The target is the bacterial ATP-dependent Clp protease adaptor protein ClpS: MSTREKTSEDLLVDEKLVSQKEIVLYNDDVNTFDHVIETLIYACEHTPEQAEQCSLIVHYNGKCTVKTGPYNDLKPRCTMLLDAGLNAEII

The starting design is a 75-residue minibinder: SRNAAEMEEIEMIARKQAKRAERLGAKRMARKFKKVLKKAQKILKRRKLPTAKEVPELMKELVDALIEWRRIKLQ

Predicted structure:
């Protein structure tokens, strides 16, 4: 008999508590400010103000965390950013 | 000059963010953006053009404030 009796619900809670990930967007010199803002609104559900602030941070600081959460939520969002030609990764 | 144009951009961004922070009741952030705004205005009002060192230093202060505000979550 296994000593592990955790349910799938217990495992999901543990992953949420431990495995919060981040999407980081990196600066590039190709994409316009408007394109980055529009993509962030769609892919990361930013308000226009959040997307503008992040675009400024990316442009002048080199990178910005644009979304946090579990990997399964972030993967499709990061894929949308990459498909739009932006330089992003999950860390 | 390019430095002057960049300093004017810093002023514009800081003013917009200060007004927004006040509207949302974020008094601490409003003070941070107003500090940047006042520094940019002082530099722009003087006879000497903004230097190549002053622009990135003030931009860093502005960007650091933007990063801090994102952590507080916008309303």
């Amino acid at each position: 008999m296994s000593t592990r009796e955790k349910t799938s619900e217990d495992l999901l809670v543990d992953e949420k508590l431990v495995s919060q990930k981040e999407i980081v967007l990196y600066n590039d010199d190709v994409n316009t400010f408007d394109h980055v803002i529009e993509t962030l609104i769609y892919a990361c559900e930013h308000t226009p103000e959040q997307a503008e602030q992040c675009s400024l941070i990316v442009h002048y600081n080199g990178k910005c965390t644009v979304k946090t959460g579990p990997y399964n939520d972030l993967k499709p969002r990061c894929t949308m950013l990459l498909d739009a030609g932006l330089n992003a990764e999950i860390i | 000059s390019r430095n002057a144009a960049e300093m004017e951009e810093i002023e514009m961004i800081a003013r917009k963010q200060a007004k927004r922070a006040e509207r949302l009741g974020a008094k601490r952030m409003a003070r941070k953006f107003k500090k940047v705004l006042k520094k940019a205005q002082k530099i722009l009002k003087r006879r000497k053009l903004p230097t190549a060192k002053e622009v990135p230093e003030l931009m860093k202060e502005l960007v650091d404030a933007l990063i801090e505000w994102r952590r507080i979550k916008l309303q």

The site on ClpS has a helical part (E49, Q50, E52, Q53, C54, L56, I57, Y60 and N61), a strand part (E22 and C64 through T68) and the loop residue T47. Each step changes the binder and is compared with the current lead, the best design up to that point. All structures and outcomes here are computed; none comes from a laboratory measurement.

## Step 1: Positions 20 and 66

What do R20W in helix 1 and L66M in helix 3 do to the starting design? They make it a far better predicted binder, and this variant becomes the current lead.

The start cannot be placed reliably on ClpS. Now W20 lies against target E49, Q50 and Q53, and M66 against Q53, L56 and I57. A broad ring can cover the carbon stems of polar side chains, while flexible methionine can mould itself to a hydrophobic patch. Either change, or both, may be responsible.

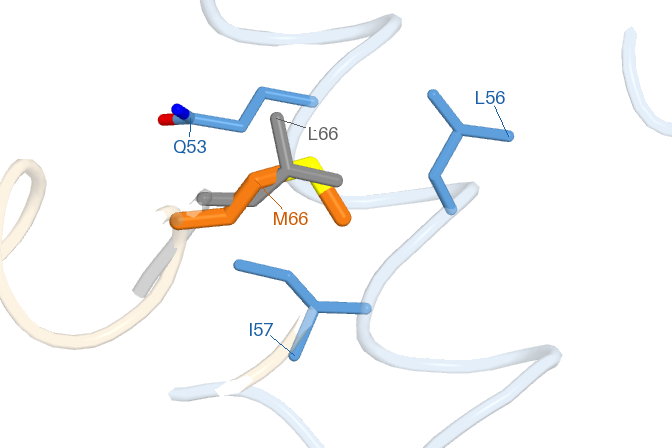
L66M, with the old side chain in gray, the new in orange, and target Q53, L56 and I57 in blue. Each close-up shows one of several predicted models, with close polar atoms joined by dashes; the description keeps to bonds found in a majority of the models.

## Step 2: Positions 23 and 67

How does the lead respond to R23K in helix 1 and I67V in helix 3? The result is a poorer predicted binder, so neither is kept.

R23 forms a salt bridge with target E49, whereas the shorter lysine finds no lasting partner. Valine still meets target I57, as isoleucine does. The missing bridge is a plausible cause, though the smaller valine may contribute.

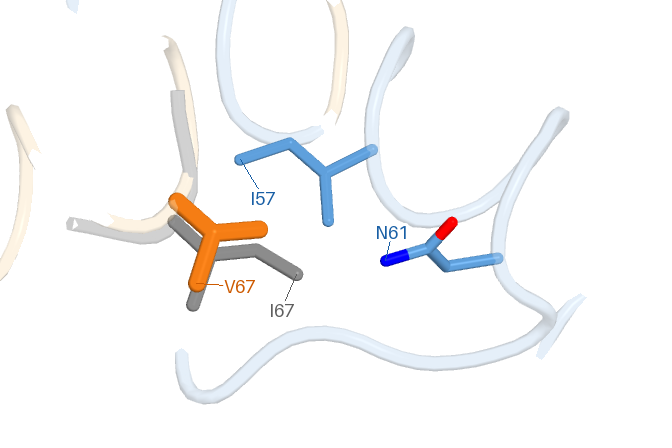
I67V beside target I57 and N61.

## Step 3: Positions 20 and 66

What happens with W20Y and M66S? This variant is a far poorer predicted binder, and the lead stands.

With both side chains smaller and more polar, the binder no longer has a dependable placement. Serine probably cannot cover target L56 and I57 as methionine does, but its effect cannot be separated from the tyrosine's.

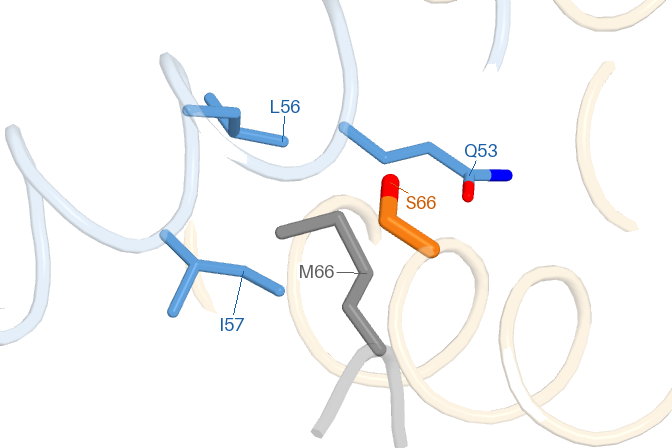
M66S with target Q53, L56 and I57.

## Step 4: Position 73

Does K73Q, near the end of helix 3, make a difference? It gives a far better predicted binder, which takes over as the current lead.

K73 has no stable contact, while Q73 hydrogen-bonds to target Q53, a natural pairing of two amides. Binder R70 also gains a hydrogen bond to the backbone of target Q50, and binder L74 settles against target T65. The benefit may therefore come from reseating this whole end of the helix.

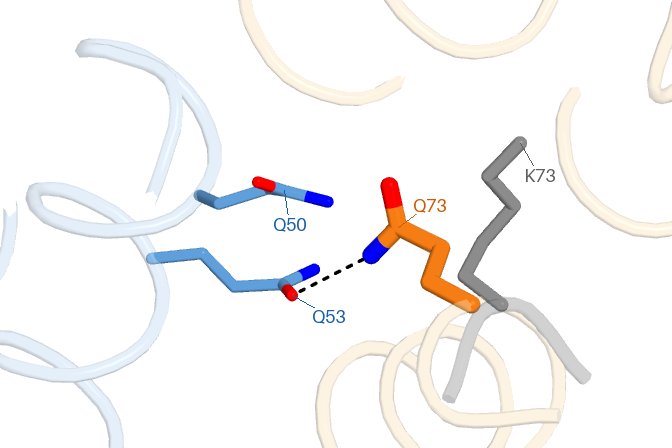
K73Q near target Q50 and Q53.

## Step 5: Positions 66 and 73

What about two leucines, M66L and Q73L? The design is a poorer predicted binder and is set aside.

Of methionine's three target partners, L66 retains only I57. L73 merely grazes target Q53 and cannot hydrogen-bond through its side chain. Binder Q17 loses its bond to Q53, and binder R70 trades its bond to the target Q50 backbone for packing against Q53. Both changes plausibly loosen the fit here.

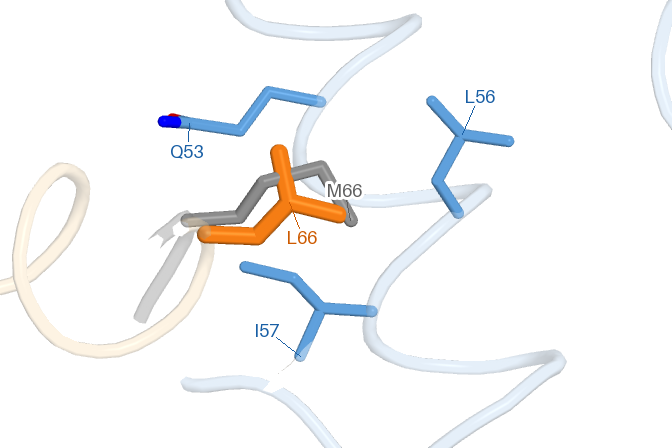
M66L facing target Q53, L56 and I57.

## Step 6: Positions 16 and 20

How do K16R and W20S fare in helix 1? Together they yield a far poorer predicted binder, and both are dropped.

K16 has a salt bridge to target E52 that arginine, despite its matching charge, does not reproduce. Serine keeps none of tryptophan's packing, and binder M66 slips off target Q53 and L56. This suggests that helix 1 helps position helix 3.

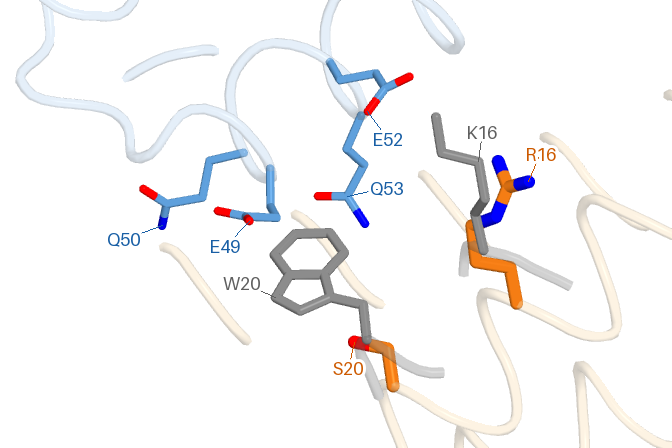
W20S and K16R with target E49, Q50, E52 and Q53.

## Step 7: Position 51

Does T51S, in a binder loop, matter? Predicted binding is about the same, and the lead keeps T51. Neither side chain holds a contact with ClpS, so removing a methyl group presumably disturbs little.

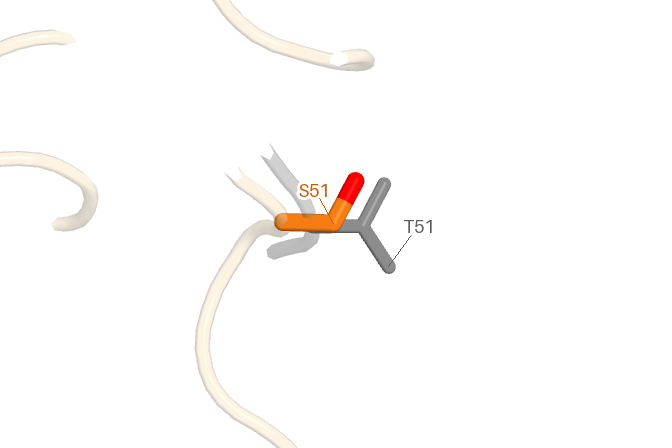
T51S, with no target residue near enough to show.

## Step 8: Positions 20 and 66

What if W20Y is paired with M66L? The pair makes a far poorer predicted binder, leaving the lead in place.

Tyrosine rests only on target E49 and leucine only on target I57, so both let go of target Q53. Binder Q17 and R70 shift their contacts as in step 5, which hints that the shared M66L drives that rearrangement. Tyrosine's own cost remains uncertain.

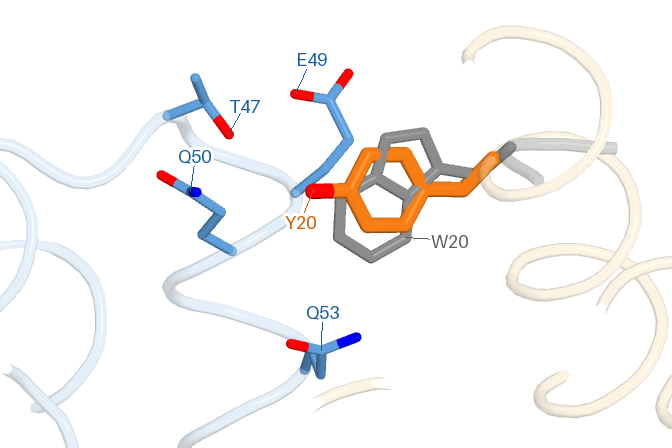
W20Y alongside target T47, E49, Q50 and Q53.

## Step 9: Position 17

What does Q17M do in helix 1? The variant is a comparable predicted binder and is not adopted.

Packing replaces the hydrogen bond to target Q53. Binder R70 also leans onto Q53 and releases the backbone of target Q50. The new packing may offset the lost bonds, or those bonds may contribute little.

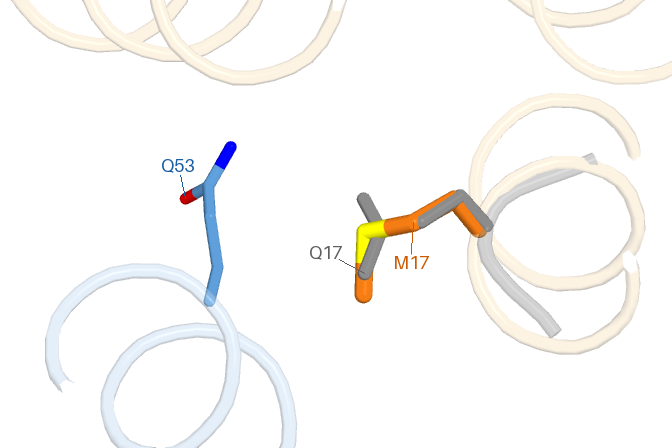
Q17M next to target Q53.

## Step 10: Position 70

What follows from R70N in helix 3? The design is a better predicted binder and becomes the current lead.

Arginine hydrogen-bonds to target H46 and the backbone of Q50, T65 and V66, and touches C54, I57 and C64. Asparagine keeps just the I57 packing and the T65 bond, and binder V63 leaves target N61. However, binder L74 now lies against target K67 and T68, and its backbone hydrogen-bonds to T68. The shorter residue may let the helix end approach the strand, outweighing arginine's longer list of partners.

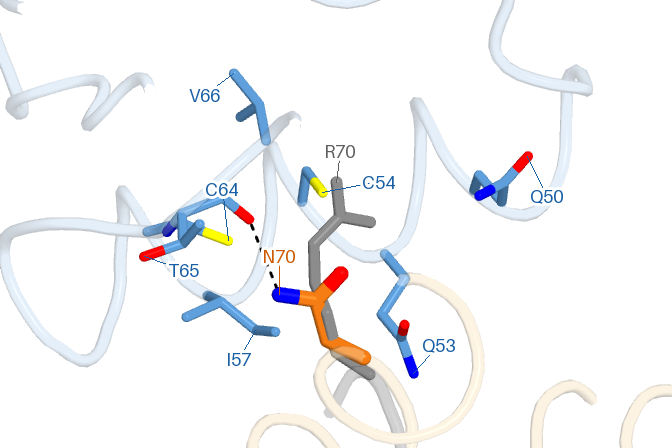
R70N among target Q50, Q53, C54, I57, C64, T65 and V66.

## Step 11: Positions 16 and 17

How do two methionines, K16M and Q17M, compare with the lead? Predicted binding hardly moves, so K16 and Q17 stay.

The salt bridge to target E52 and the hydrogen bond to target Q53 both turn into packing on the same residues, while binder L74 loses target K67. Neither polar interaction seems essential when a long side chain takes its place.

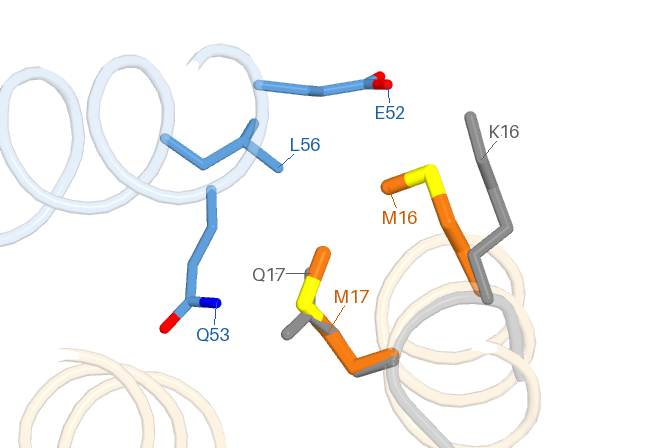
K16M and Q17M with target E52, Q53 and L56.

## Step 12: Positions 16 and 69

And K16M combined with W69F in helix 3? This is neither a better nor a poorer predicted binder, and the lead is unchanged.

M16 only skims target E52, either ring at position 69 just brushes target Q53, and binder V63 regains target N61. The K16 salt bridge again looks dispensable, pointing to W20S as the likelier problem in step 6.

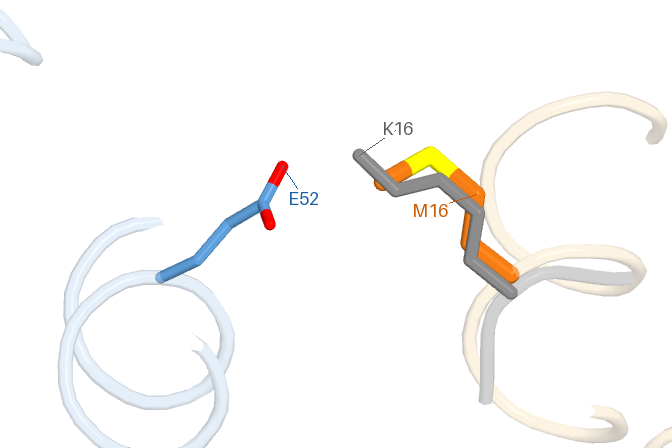
K16M beside target E52.

## Step 13: Positions 4 and 56

What comes of A4L in helix 1 and P56K in helix 3? They leave predicted binding much as it was and are not carried forward. Neither position engages ClpS consistently before or after, which probably explains the tolerance.

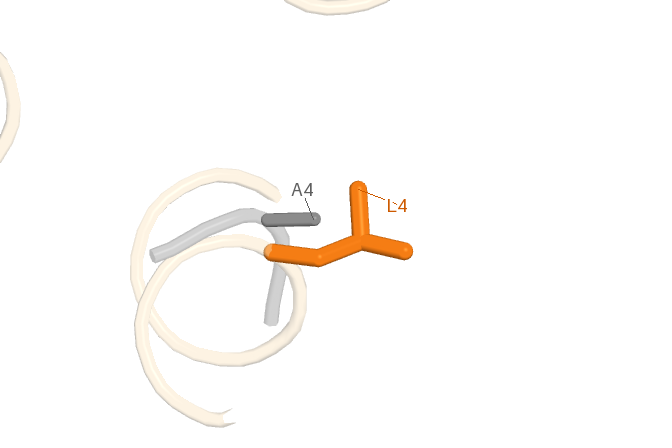
A4L, with no target residue within drawing range.

## Step 14: Positions 17 and 20

What happens when Q17M accompanies W20R, a return to the starting residue? The variant is about as good a predicted binder as the lead, which stays.

Arginine gives up target Q50 and Q53, but lies along E49 and forms salt bridges with E49 and E52. Binder M17 packs against target Q53, Q73 hydrogen-bonds to it, and M66 loses touch with it. Binder V63 gains target N61, while L74 loses its packing on target K67 and T68. In this setting, charge pairing and the rearranged contacts apparently substitute for the ring.

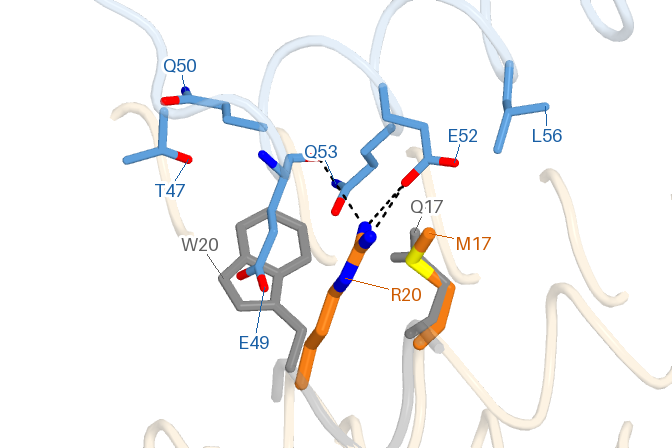
W20R and Q17M with target T47, E49, Q50, E52, Q53 and L56.

## Step 15: Positions 9 and 59

Do E9V in helix 1 and M59K in helix 3 shift anything? Predicted binding stays level, and neither is retained.

Valine gives up glutamate's hydrogen bond to target Y60 and scarcely reaches it. Lysine rests on Y60 as methionine does, probably using its long carbon chain.

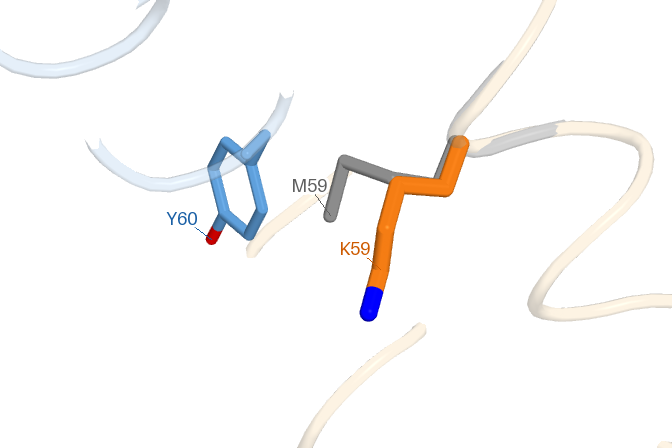
M59K against target Y60.

## Step 16: Position 20

How does W20F do alone? It produces a similar predicted binder, and the lead keeps W20.

Phenylalanine covers the same target residues, E49, Q50 and Q53, and binder Q73 picks up a hydrogen bond to Q53. A single nonpolar ring appears sufficient here.

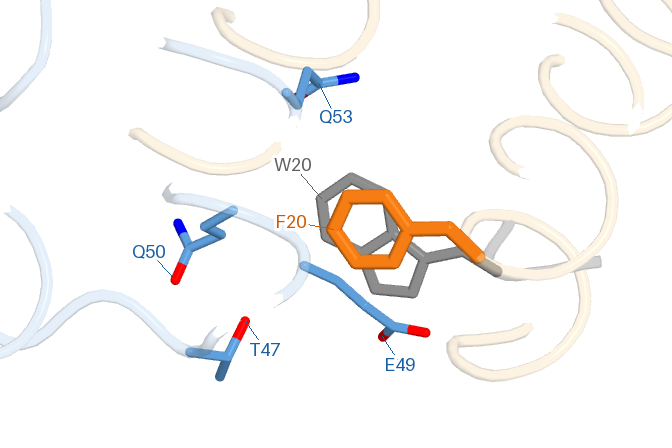
W20F near target T47, E49, Q50 and Q53.

## Step 17: Positions 24 and 74

What is the effect of L24M in helix 1 with L74Q in helix 3? There is little difference in predicted binding, so the lead holds.

Position 24 has no persistent contact either way. Q74 loses leucine's packing on target T65 and K67, but preserves both contacts with T68 and adds a hydrogen bond to its backbone. That may be an even trade.

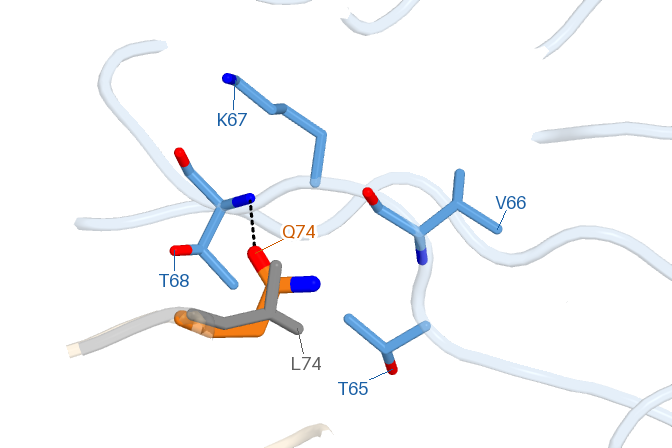
L74Q along target T65, V66, K67 and T68.

## Step 18: Positions 20 and 69

What if both tryptophans are replaced, with W20F and W69F? The design roughly ties the lead as a predicted binder and does not replace it.

F20 again spans target E49, Q50 and Q53, and F69, like W69, makes only glancing contact with Q53. The smaller rings seem to sacrifice little.

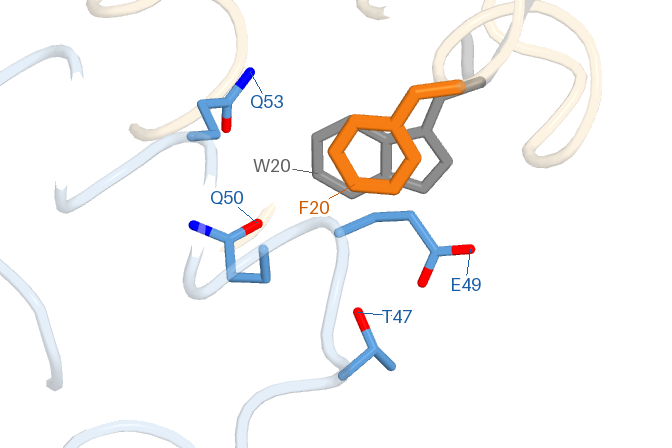
W20F with target T47, E49, Q50 and Q53.

## Step 19: Position 63

Does V63I in helix 3 alter the picture? Predicted binding is essentially unchanged, and V63 remains.

Isoleucine keeps target Y60 and extends to N61, while binder L74 loses target K67. The gain and loss may cancel.

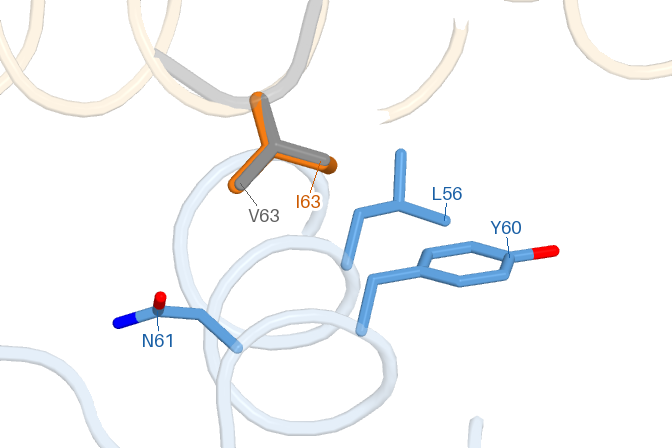
V63I beside target L56, Y60 and N61.

## What ClpS wants from a binder

The best design overall is the lead from step 10, a far better predicted binder than the start, carrying R20W, L66M, R70N and K73Q: SRNAAEMEEIEMIARKQAKWAERLGAKRMARKFKKVLKKAQKILKRRKLPTAKEVPELMKELVDAMIEWNRIQLQ

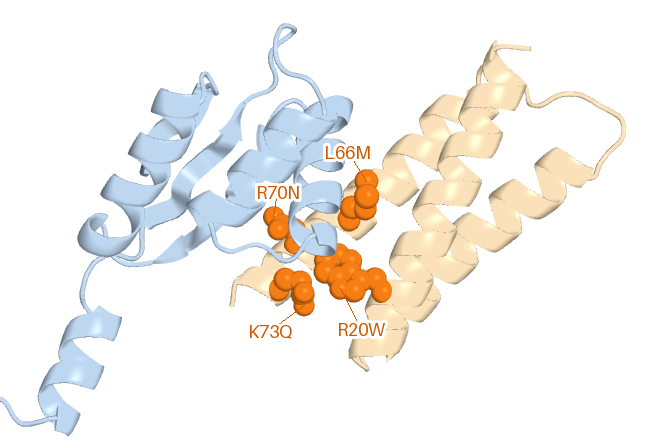
The final complex, with ClpS in pale blue, the binder in pale orange and the side chains changed from the start as orange spheres.

The predictions favor binder helices 1 and 3 meeting around target Q53. Position 20 suits a large side chain: tryptophan or phenylalanine across target E49, Q50 and Q53, or arginine pairing with the glutamates, tolerated in the best design alongside Q17M. Position 66 appears to suit methionine, which spans target Q53, L56 and I57.

Toward the target's strand, asparagine is favored over arginine at binder position 70, and glutamine over lysine at 73. Each is supported by a single change, although Q73's hydrogen bond is not a steady feature of the final model. Binder L74 lies along the strand, where glutamine also serves. Binder R23 and R71 pair with target E49 and E22, while binder I13 and I67 cover target L56 and I57; positions 13 and 71 are untested. Binder positions 9, 16, 17, 59, 63 and 69 allow some latitude.

The predictions argue against serine or tyrosine at 20, serine or leucine at 66, and R23K with I67V. K16R and Q73L also appear only in poorer predicted binders. All these warnings rest on paired changes, so the blame on any one residue is an inference.